The target is an endonuclease subunit.

Target sequence: MKNNYRIFENNVVIFLKRKNGEILETVIDLQDFQKANEYKGTWYALRDPKSGKFYVYGNLYISKGKRRGIKLHRWLMGEPCGFVIDHINHDTLDNRRVNLRAVKQRANIQNSLKPLKTNKSGFRGVSWDESSNKWRAQISINKKVINLGRFSSKQKAHAVYLKAKKKYHKEGVIS

Starting minibinder sequence: DKYDKKLEKKMKKLVKKNTKSFKKHYKKGGDSPEEYIKLVVAVLKNFQKENNVSDKLFKKLLKKGVKELKKALQ

This is the structural model for those sequences.
Amino acid sequence: MKNNYRIFENNVVIFLKRKNGEILETVIDLQDFQKANEYKGTWYALRDPKSGKFYVYGNLYISKGKRRGIKLHRWLMGEPCGFVIDHINHDTLDNRRVNLRAVKQRANIQNSLKPLKTNKSGFRGVSWDESSNKWRAQISINKKVINLGRFSSKQKAHAVYLKAKKKYHKEGVIS
Amino acid sequence: DKYDKKLEKKMKKLVKKNTKSFKKHYKKGGDSPEEYIKLVVAVLKNFQKENNVSDKLFKKLLKKGVKELKKALQ
């Protein structure tokens, strides 16, 4: 790697210089230095637009006009096929192995459901119903939307959603 | 024996490459020589694990690697 770094106890701190002159730091285990140093370029920090967190990236040269993006935490863990490498303490610049876990990539669509961009209630499965001036609770099971009712409190609507989520997830797994 | 000589050659090359890099970093006002020794030890332990290097051969090559690094950082 071309990065500047510092050695401290059993850790290596790698400096990540940004275009605006800001210097971020990532920490790795001392034993992982050789693996990090095998990368021929400069590790750099990019902000992930979804999480707002910085991740550490590199670009492998493959051939003329072709490059492969890599992430430092995945690189250190051997880029395991079928696994997501997660940060246990949610600090995406803490790349010590104690903070990294390999989790099998799920193909289950139910577990990938995100809050919709238009979910202004702040609660999954809860939206404002203009026609009734109430909060609607809804749950999606196997691409089918189930209406759970309308409530004067969004907290009540969310509680109903959570109860239904527990019930229908149990039945959906069995079916 | 031939397998051990191949491993010794690979470890010597690895030490030489890292020592050159560490000397360059040290000259730029980097870490102390003691910290680079820790780093070389970690590099060689990783090589031992990845290549199933015997403890006897590893200790021999580790002593050589540390000595070469200390000389380079003088």
């Amino acid at each position: 790697m071309k990065n500047n770094y510092r050695i401290f106890e059993n850790n290596v701190v790698i400096f990540l210089k940004r275009k605006n002159g800001e210097i971020l730091e990532t920490v790795i285990d001392l034993q992982d230095f050789q693996k990090a140093n095998e990368y021929k370029g400069t590790w750099y920090a990019l902000r992930d637009p979804k999480s707002g967190k910085f991740y550490v990236y590199g670009n492998l040269y493959i051939s003329k006009g072709k490059r492969r993006g890599i992430k430092l935490h995945r690189w250190l863990m051997g880029e395991p096929c079928g696994f997501v490498i997660d940060h246990i303490n949610h600090d995406t610049l803490d790349n010590r192995r104690v903070n990294l876990r390999a989790v099998k990539q799920r193909a289950n669509i139910q577990n990938s459901l995100k809050p919709l961009k238009t979910n202004k209630s702040g609660f999954r499965g809860v939206s404002w119903d203009e026609s009734s001036n109430k909060w609607r609770a809804q749950i999606s099971i196997n691409k089918k939307v189930i209406n759970l009712g309308r409530f004067s409190s969004k907290q009540k609507a969310h509680a109903v959603y959570l109860k239904a989520k527990k019930k229908y997830h149990k039945e959906g797994v069995i079916s | 024996d031939k397998y051990d000589k191949k491993l010794e050659k690979k470890m010597k090359k690895l030490v030489k490459k890292n020592t050159k890099s560490f000397k360059k970093h040290y000259k730029k006002g980097g870490d102390s020589p003691e910290e680079y020794i820790k780093l070389v030890v970690a590099v060689l332990k990783n090589f031992q694990k990845e290549n199933n290097v015997s403890d006897k051969l590893f200790k021999k090559l580790l002593k050589k690697g540390v000595k070469e690094l200390k000389k380079a950082l003088q």

All the structures and effects on binding described here came from computational prediction, not from experiments.

## Mutant 1

Asn18Lys replaced a residue in the binder's first helix that hydrogen-bonded to the target's Gln34. The mutation was predicted to be deleterious, and the starting design was kept. The mutant could not be placed reliably on the target. Lysine is longer than asparagine and can only donate hydrogen bonds, so it may have been a poor substitute for the short amide.

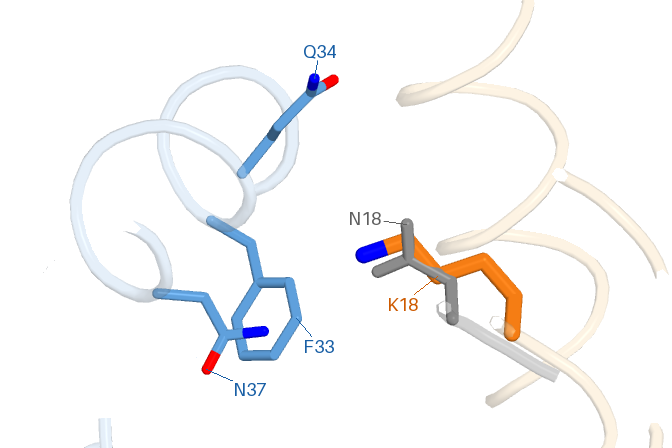
Asn18Lys near the target's Phe33, Gln34 and Asn37, with the old side chain in gray, the new one in orange and target residues in blue. These views use one predicted model apiece and draw its polar contacts as dashes; the description keeps to bonds found in a majority of the models.

## Mutant 2

Leu39Phe altered the binder's second helix, where leucine nestled against the target's Ile7, Leu30 and Phe33. The prediction was deleterious, with no dependable binding arrangement. Phenylalanine is also hydrophobic, but its broad, rigid ring probably fitted this patch less well than leucine's branched tip.

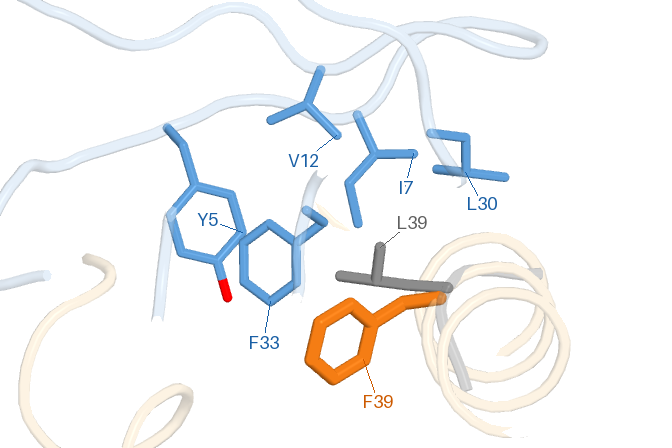
Leu39Phe, overlaid on the earlier pose, with the target's Ile7, Leu30 and Phe33.

## Mutant 3

Ala42Gly removed a methyl group that rested on the target's Leu30. This was predicted to be deleterious, and the binder's position became uncertain. Glycine gives up that hydrophobic contact and tends to destabilize helices, and either effect could have contributed.

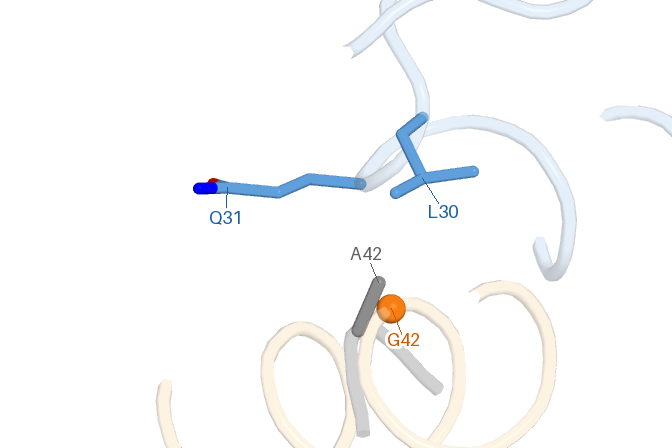
Ala42Gly beside the target's Leu30 and Gln31.

## Mutant 4

Asp31His/Leu39Phe paired the phenylalanine substitution with a change in the loop between the binder's helices. Asp31 lay against the target's Arg6 and Ile7 and hydrogen-bonded to the Ile7 backbone, while Leu39 met the target's Ile7, Leu30 and Phe33. The pair was predicted to be deleterious and gave no trustworthy complex. Since Leu39Phe was unfavorable alone, this revealed little about the histidine.

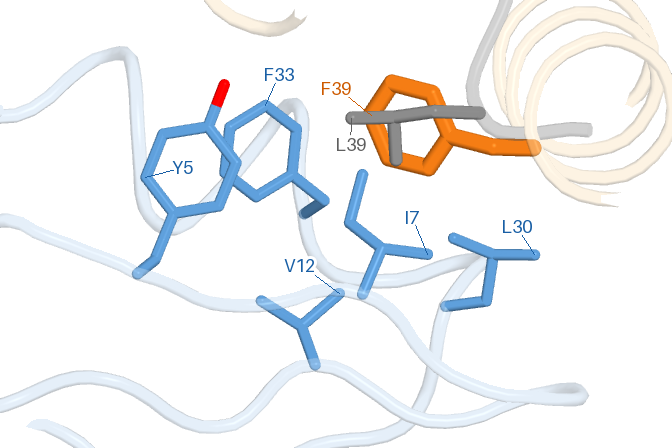
Leu39Phe in the double mutant, with the target's Ile7, Leu30 and Phe33.

## Mutant 5

Asp31Leu changed only the loop aspartate, which contacted the target's Arg6 and the backbone of its Ile7. A deleterious effect was predicted, and the binder's placement was unresolved. Leucine is roughly similar in shape, but its side chain has no charge and cannot hydrogen-bond, suggesting that this position needed polar chemistry.

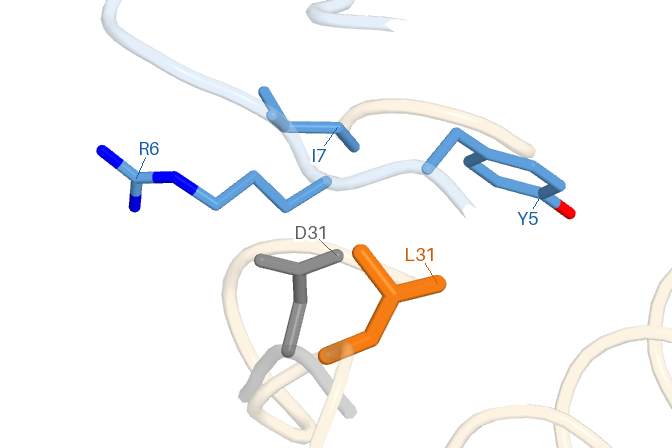
Asp31Leu near the target's Tyr5, Arg6 and Ile7.

## Mutant 6

His25Trp enlarged a first-helix residue that leaned on the target's Tyr5 and hydrogen-bonded to its backbone. The larger ring was predicted to be deleterious, and no convincing complex emerged. Tryptophan may have been too bulky to bring a polar group up to the backbone of that target strand.

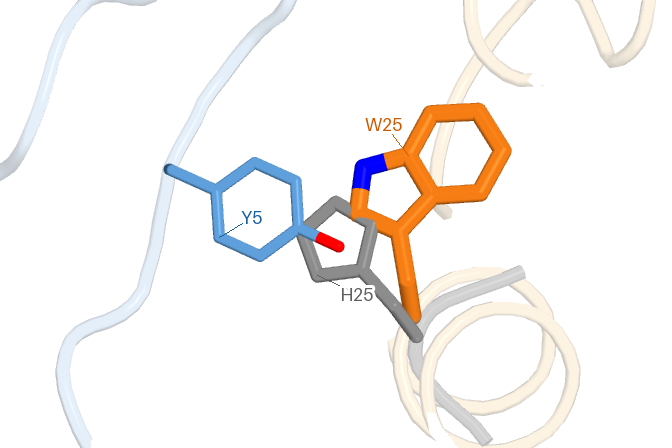
His25Trp, overlaid on the earlier pose, beside the target's Tyr5.

## Mutant 7

Leu14Lys/Ala42Arg put positive charges in both binder helices. Leu14 only grazed the target's Gln34, whereas Ala42 sat on the target's Leu30. Together the mutations were predicted to be deleterious, leaving the binding geometry in doubt. A long, charged arginine seems ill suited to a close hydrophobic contact, though the lysine may also have mattered.

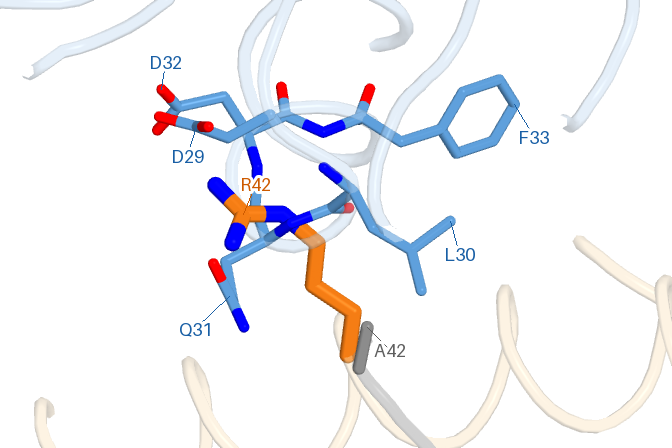
Ala42Arg, overlaid on the earlier pose, near the target's Asp29, Leu30, Gln31 and Phe33.

## Mutant 8

His25Asn substituted a small amide for the ring that touched the target's Tyr5 and bonded to its backbone. The change was predicted to be beneficial, and this mutant became the best design so far.

Asn25 kept both interactions. Nearby, the binder's Lys28 gained contact and a hydrogen bond with the target's Asn4, and the backbone of the binder's Gly30 bonded to the target's Arg6. The smaller side chain may have let this end of the helix settle closer, consistent with the result for tryptophan.

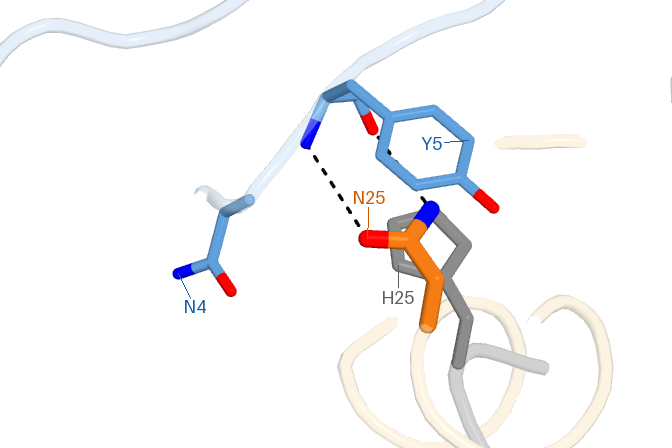
His25Asn with the target's Asn4 and Tyr5.

## Mutant 9

Ser21Asn/Leu39Pro was made on the design carrying Asn25. Ser21 lightly brushed the target's Tyr5 and Asn37, and Leu39 covered the target's Ile7, Leu30 and Phe33. The combination was predicted to be strongly deleterious, with no credible docking. Proline was the likelier cause, since it disrupts helical hydrogen bonding and lacks leucine's reach, but the mutations were not separated.

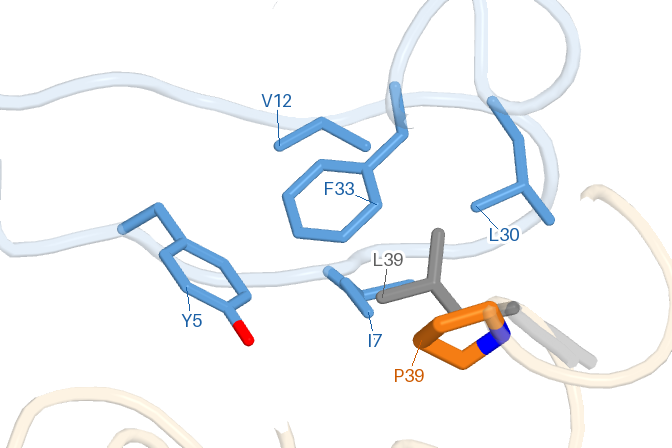
Leu39Pro facing the target's Ile7, Leu30 and Phe33.

## Mutant 10

Lys28Val/Glu35Gln removed two opposite charges from the binder. Lys28 touched and hydrogen-bonded to the target's Asn4, while Glu35 lay against the target's Ile7. The predicted effect was beneficial, so both mutations joined Asn25 in the best design so far.

Val28 still touched Asn4 but lost the hydrogen bond. Gln35 stayed against Ile7 and added a bond to its backbone. The binder's Lys38 gained bonds to the target's Glu9 backbone and Asn10, while the binder's Asn46 lost one to the target's Gln31 backbone. Unlike charged glutamate, glutamine can donate a hydrogen bond, which may have suited the strand edge, although neither mutation was tested alone.

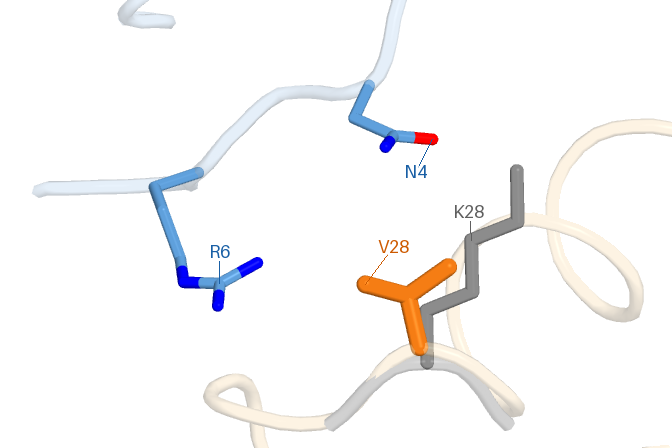
Lys28Val near the target's Asn4 and Arg6.

## Mutant 11

Gly29Ser/Asp31Ala changed the end of the binder's first helix and the adjoining loop. Gly29 had only marginal contact with the target's Arg6, while Asp31 met Arg6 and bonded to the target's Ile7 backbone. The outcome was predicted to be highly deleterious, and the binder found no reliable position. Losing the aspartate's polar group would fit the Asp31Leu result, though a contribution from serine could not be excluded.

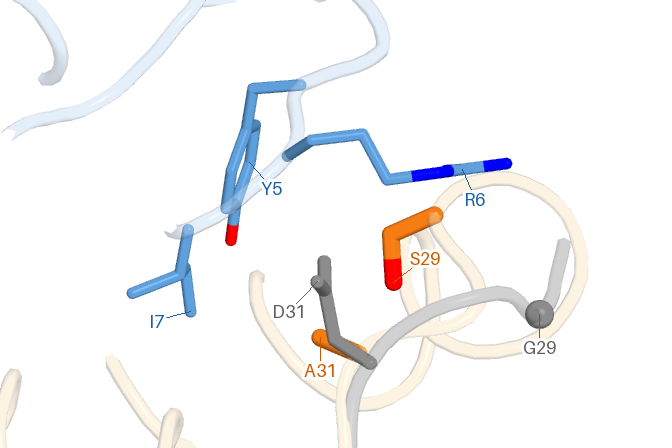
Gly29Ser/Asp31Ala, overlaid on the earlier pose, with the target's Tyr5, Arg6 and Ile7.

## Mutant 12

Asp31Glu lengthened the acidic side chain that lay against the target's Arg6 and Ile7 and bonded to the latter's backbone. A strongly deleterious effect was predicted, with no well-defined complex. Charge alone was apparently insufficient: the extra methylene probably put the carboxylate out of position for the backbone bond.

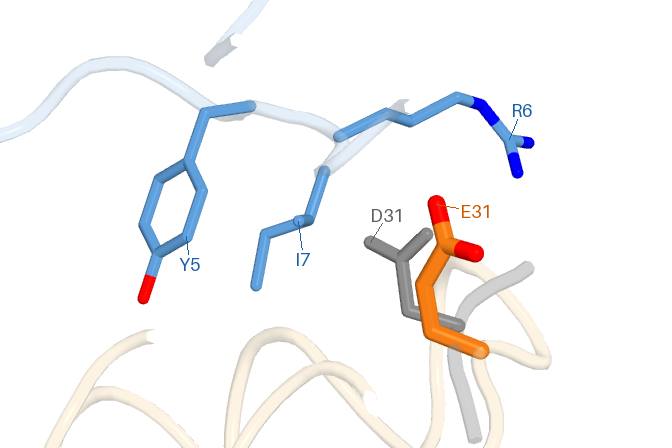
Asp31Glu beside the target's Tyr5, Arg6 and Ile7.

## Mutant 13

Leu39Tyr put a phenol ring where leucine contacted the target's Ile7, Leu30 and Phe33. It was predicted to be severely deleterious, and no docking could be trusted. Like phenylalanine, tyrosine was probably the wrong shape, and it also brought a hydroxyl into hydrophobic surroundings.

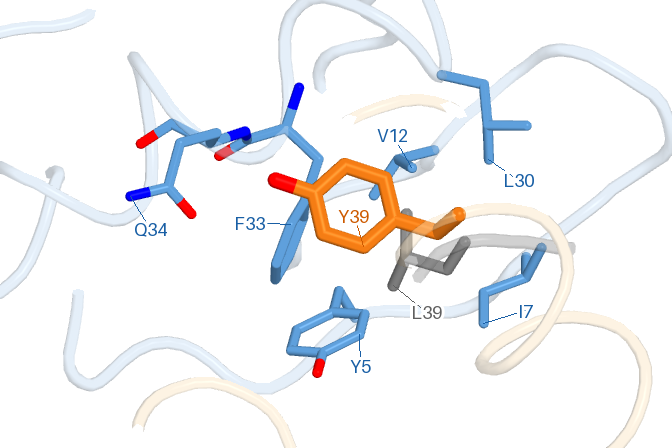
Leu39Tyr, overlaid on the earlier pose, among the target's Ile7, Leu30 and Phe33.

## Mutant 14

Tyr36Gln removed a second-helix ring that by then rested on the target's Tyr5 and Ile7. The prediction was strongly deleterious, and the binder's orientation became uncertain. A flexible, polar glutamine likely could not cover these residues as the broad aromatic ring had.

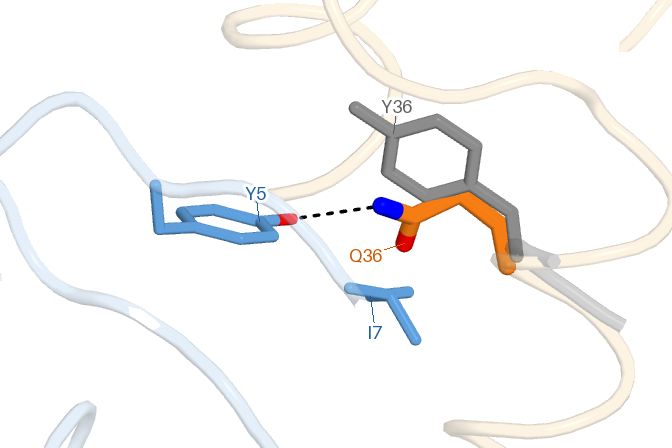
Tyr36Gln with the target's Tyr5 and Ile7.

## Mutant 15

Val43Phe enlarged a second-helix residue in contact with the target's Gln34. This was predicted to be highly deleterious and yielded no dependable structure for the complex. The binder and target helices may have lain too close here to admit a ring.

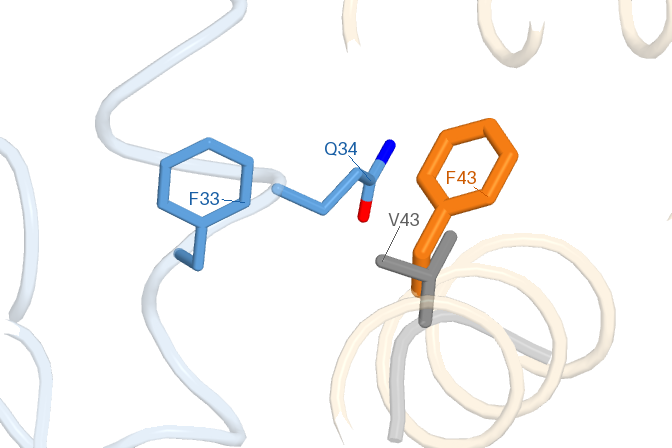
Val43Phe near the target's Phe33 and Gln34.

## Mutant 16

Ser21Gln/Gly29Thr enlarged two small first-helix residues. Ser21 scarcely reached the target's Tyr5 and Asn37, and Gly29 just skimmed the target's Arg6. The pair was predicted to be beneficial and was carried into the best design so far.

Gln21 lay against Tyr5 and hydrogen-bonded to the target's Tyr5, Asn37 and Met1 backbone, while Thr29 rested on Arg6. The binder's Asn18 gained a bond to Asn37, its Leu39 reached Tyr5, and its Val43 reached the target's Phe33. In exchange, the binder's Leu14 and Val28 lost contact with the target's Gln34 and Asn4, respectively, and its Lys38 lost the bond to the target's Asn10. Both new side chains seem to have filled unused space, but their separate contributions were unknown.

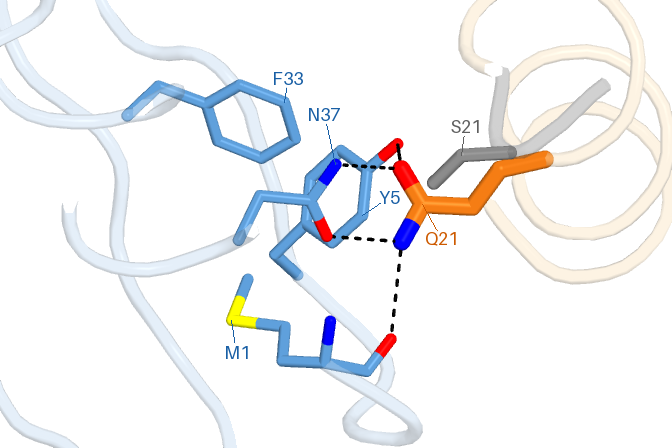
Ser21Gln with the target's Met1, Tyr5, Phe33 and Asn37.

## Mutant 17

Phe22Leu/Asp31Asn changed a binder ring that sat against the target's Phe33, along with the loop aspartate. Asp31 now formed a salt bridge with the target's Arg6, besides touching it and the target's Ile7 and bonding to the Ile7 backbone. The double mutant was predicted to be strongly deleterious and was not kept.

Leu22 lost Phe33 and only grazed the target's Tyr5. Asn31 retained the aspartate's contacts except the salt bridge, and the binder's Asn18 lost its bond to the target's Asn37. The binder's Val28 regained the target's Asn4, and its Lys38 reached the target's Asn10 and Leu30, evidently without compensating. The missing aromatic contact, the missing charge or both could have explained the decline.

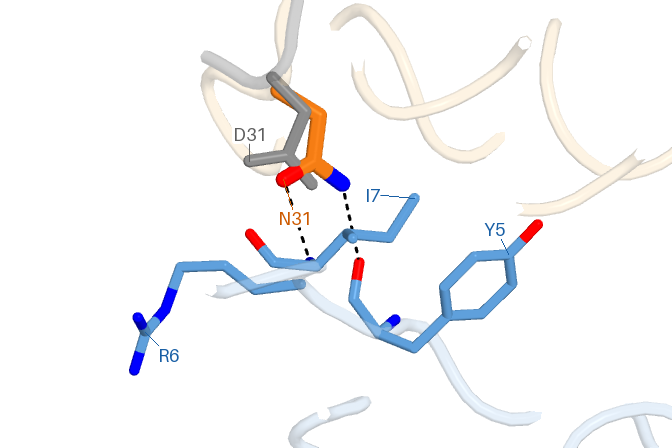
Asp31Asn beside the target's Tyr5, Arg6 and Ile7.

## Mutant 18

Asn46Glu added a negative charge in the binder's second helix, where asparagine made only glancing contact with the target's Gln34. The mutation was predicted to be beneficial and was retained.

Glu46 itself merely brushed the target's Gln31, while the binder's Lys38 regained its bond to the target's Asn10 and came to rest on the target's Leu30. The glutamate's own contacts did not explain the gain. It may have acted indirectly, as glutamate favors helices more than asparagine does.

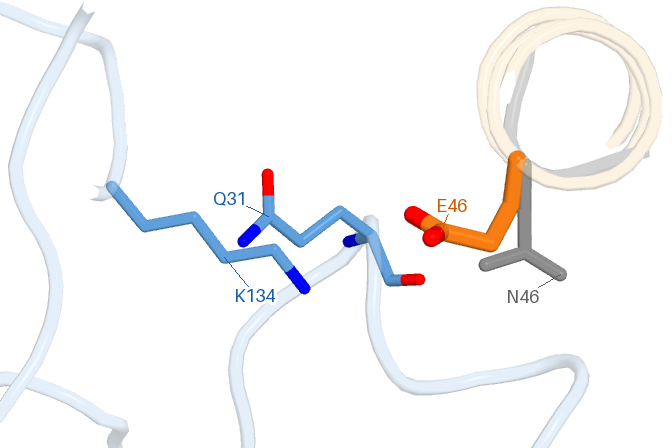
Asn46Glu, with the old binder overlaid on the new pose, shown with the target's Gln31 and Lys134.

## The resulting design

Mutant 18 was the best overall, predicted to be a large improvement on the start and to form a well-defined interface. It carried Ser21Gln/His25Asn/Lys28Val/Gly29Thr/Glu35Gln/Asn46Glu.

Final sequence: DKYDKKLEKKMKKLVKKNTKQFKKNYKVTGDSPEQYIKLVVAVLKEFQKENNVSDKLFKKLLKKGVKELKKALQ

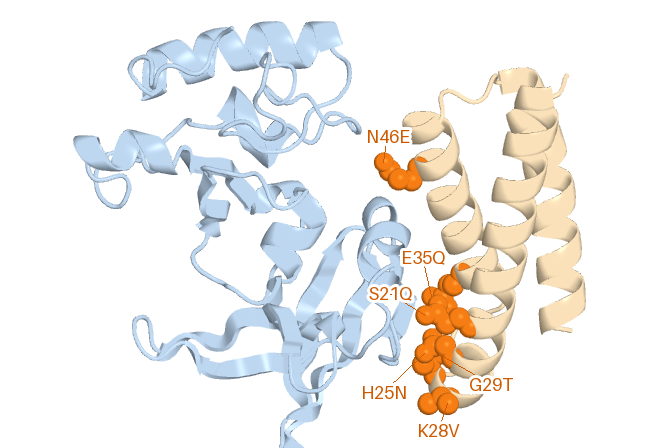
The whole final complex, with the target in pale blue, the binder in pale orange and side chains that differ from the start as orange spheres.

## What this target wants

The predictions favored a closely fitted hydrophobic center. The binder's Leu39 covered the target's Tyr5, Ile7, Leu30 and Phe33, flanked by small side chains at binder positions 42 and 43 (alanine and valine) and aromatic ones at 22 and 36.

Along the target strand from Tyr5 to Ile7, they favored polar groups of the right length to bond to the backbone: the binder's Asn25, Asp31 and Gln35, with Asp31 also pairing with the target's Arg6. At the edges, the binder's Asn18 and Gln21 bonded to the target's Asn37, its Thr29 met Arg6, and its Lys38 reached the target's Glu9 and Asn10. Gln21, Thr29 and Gln35 were supported only as parts of double mutants, and Glu46 was favored despite little direct contact.

The predictions argued against rings at binder positions 39 and 43, tryptophan at 25, lysine at 18, glycine at 42 and glutamine at 36. Proline at 39, arginine at 42 and leucine at 22 were also suspect, though seen only in combinations. Every mutant that replaced the binder's Asp31 fared worse, even with glutamate, so the predictions favored leaving that aspartate in place.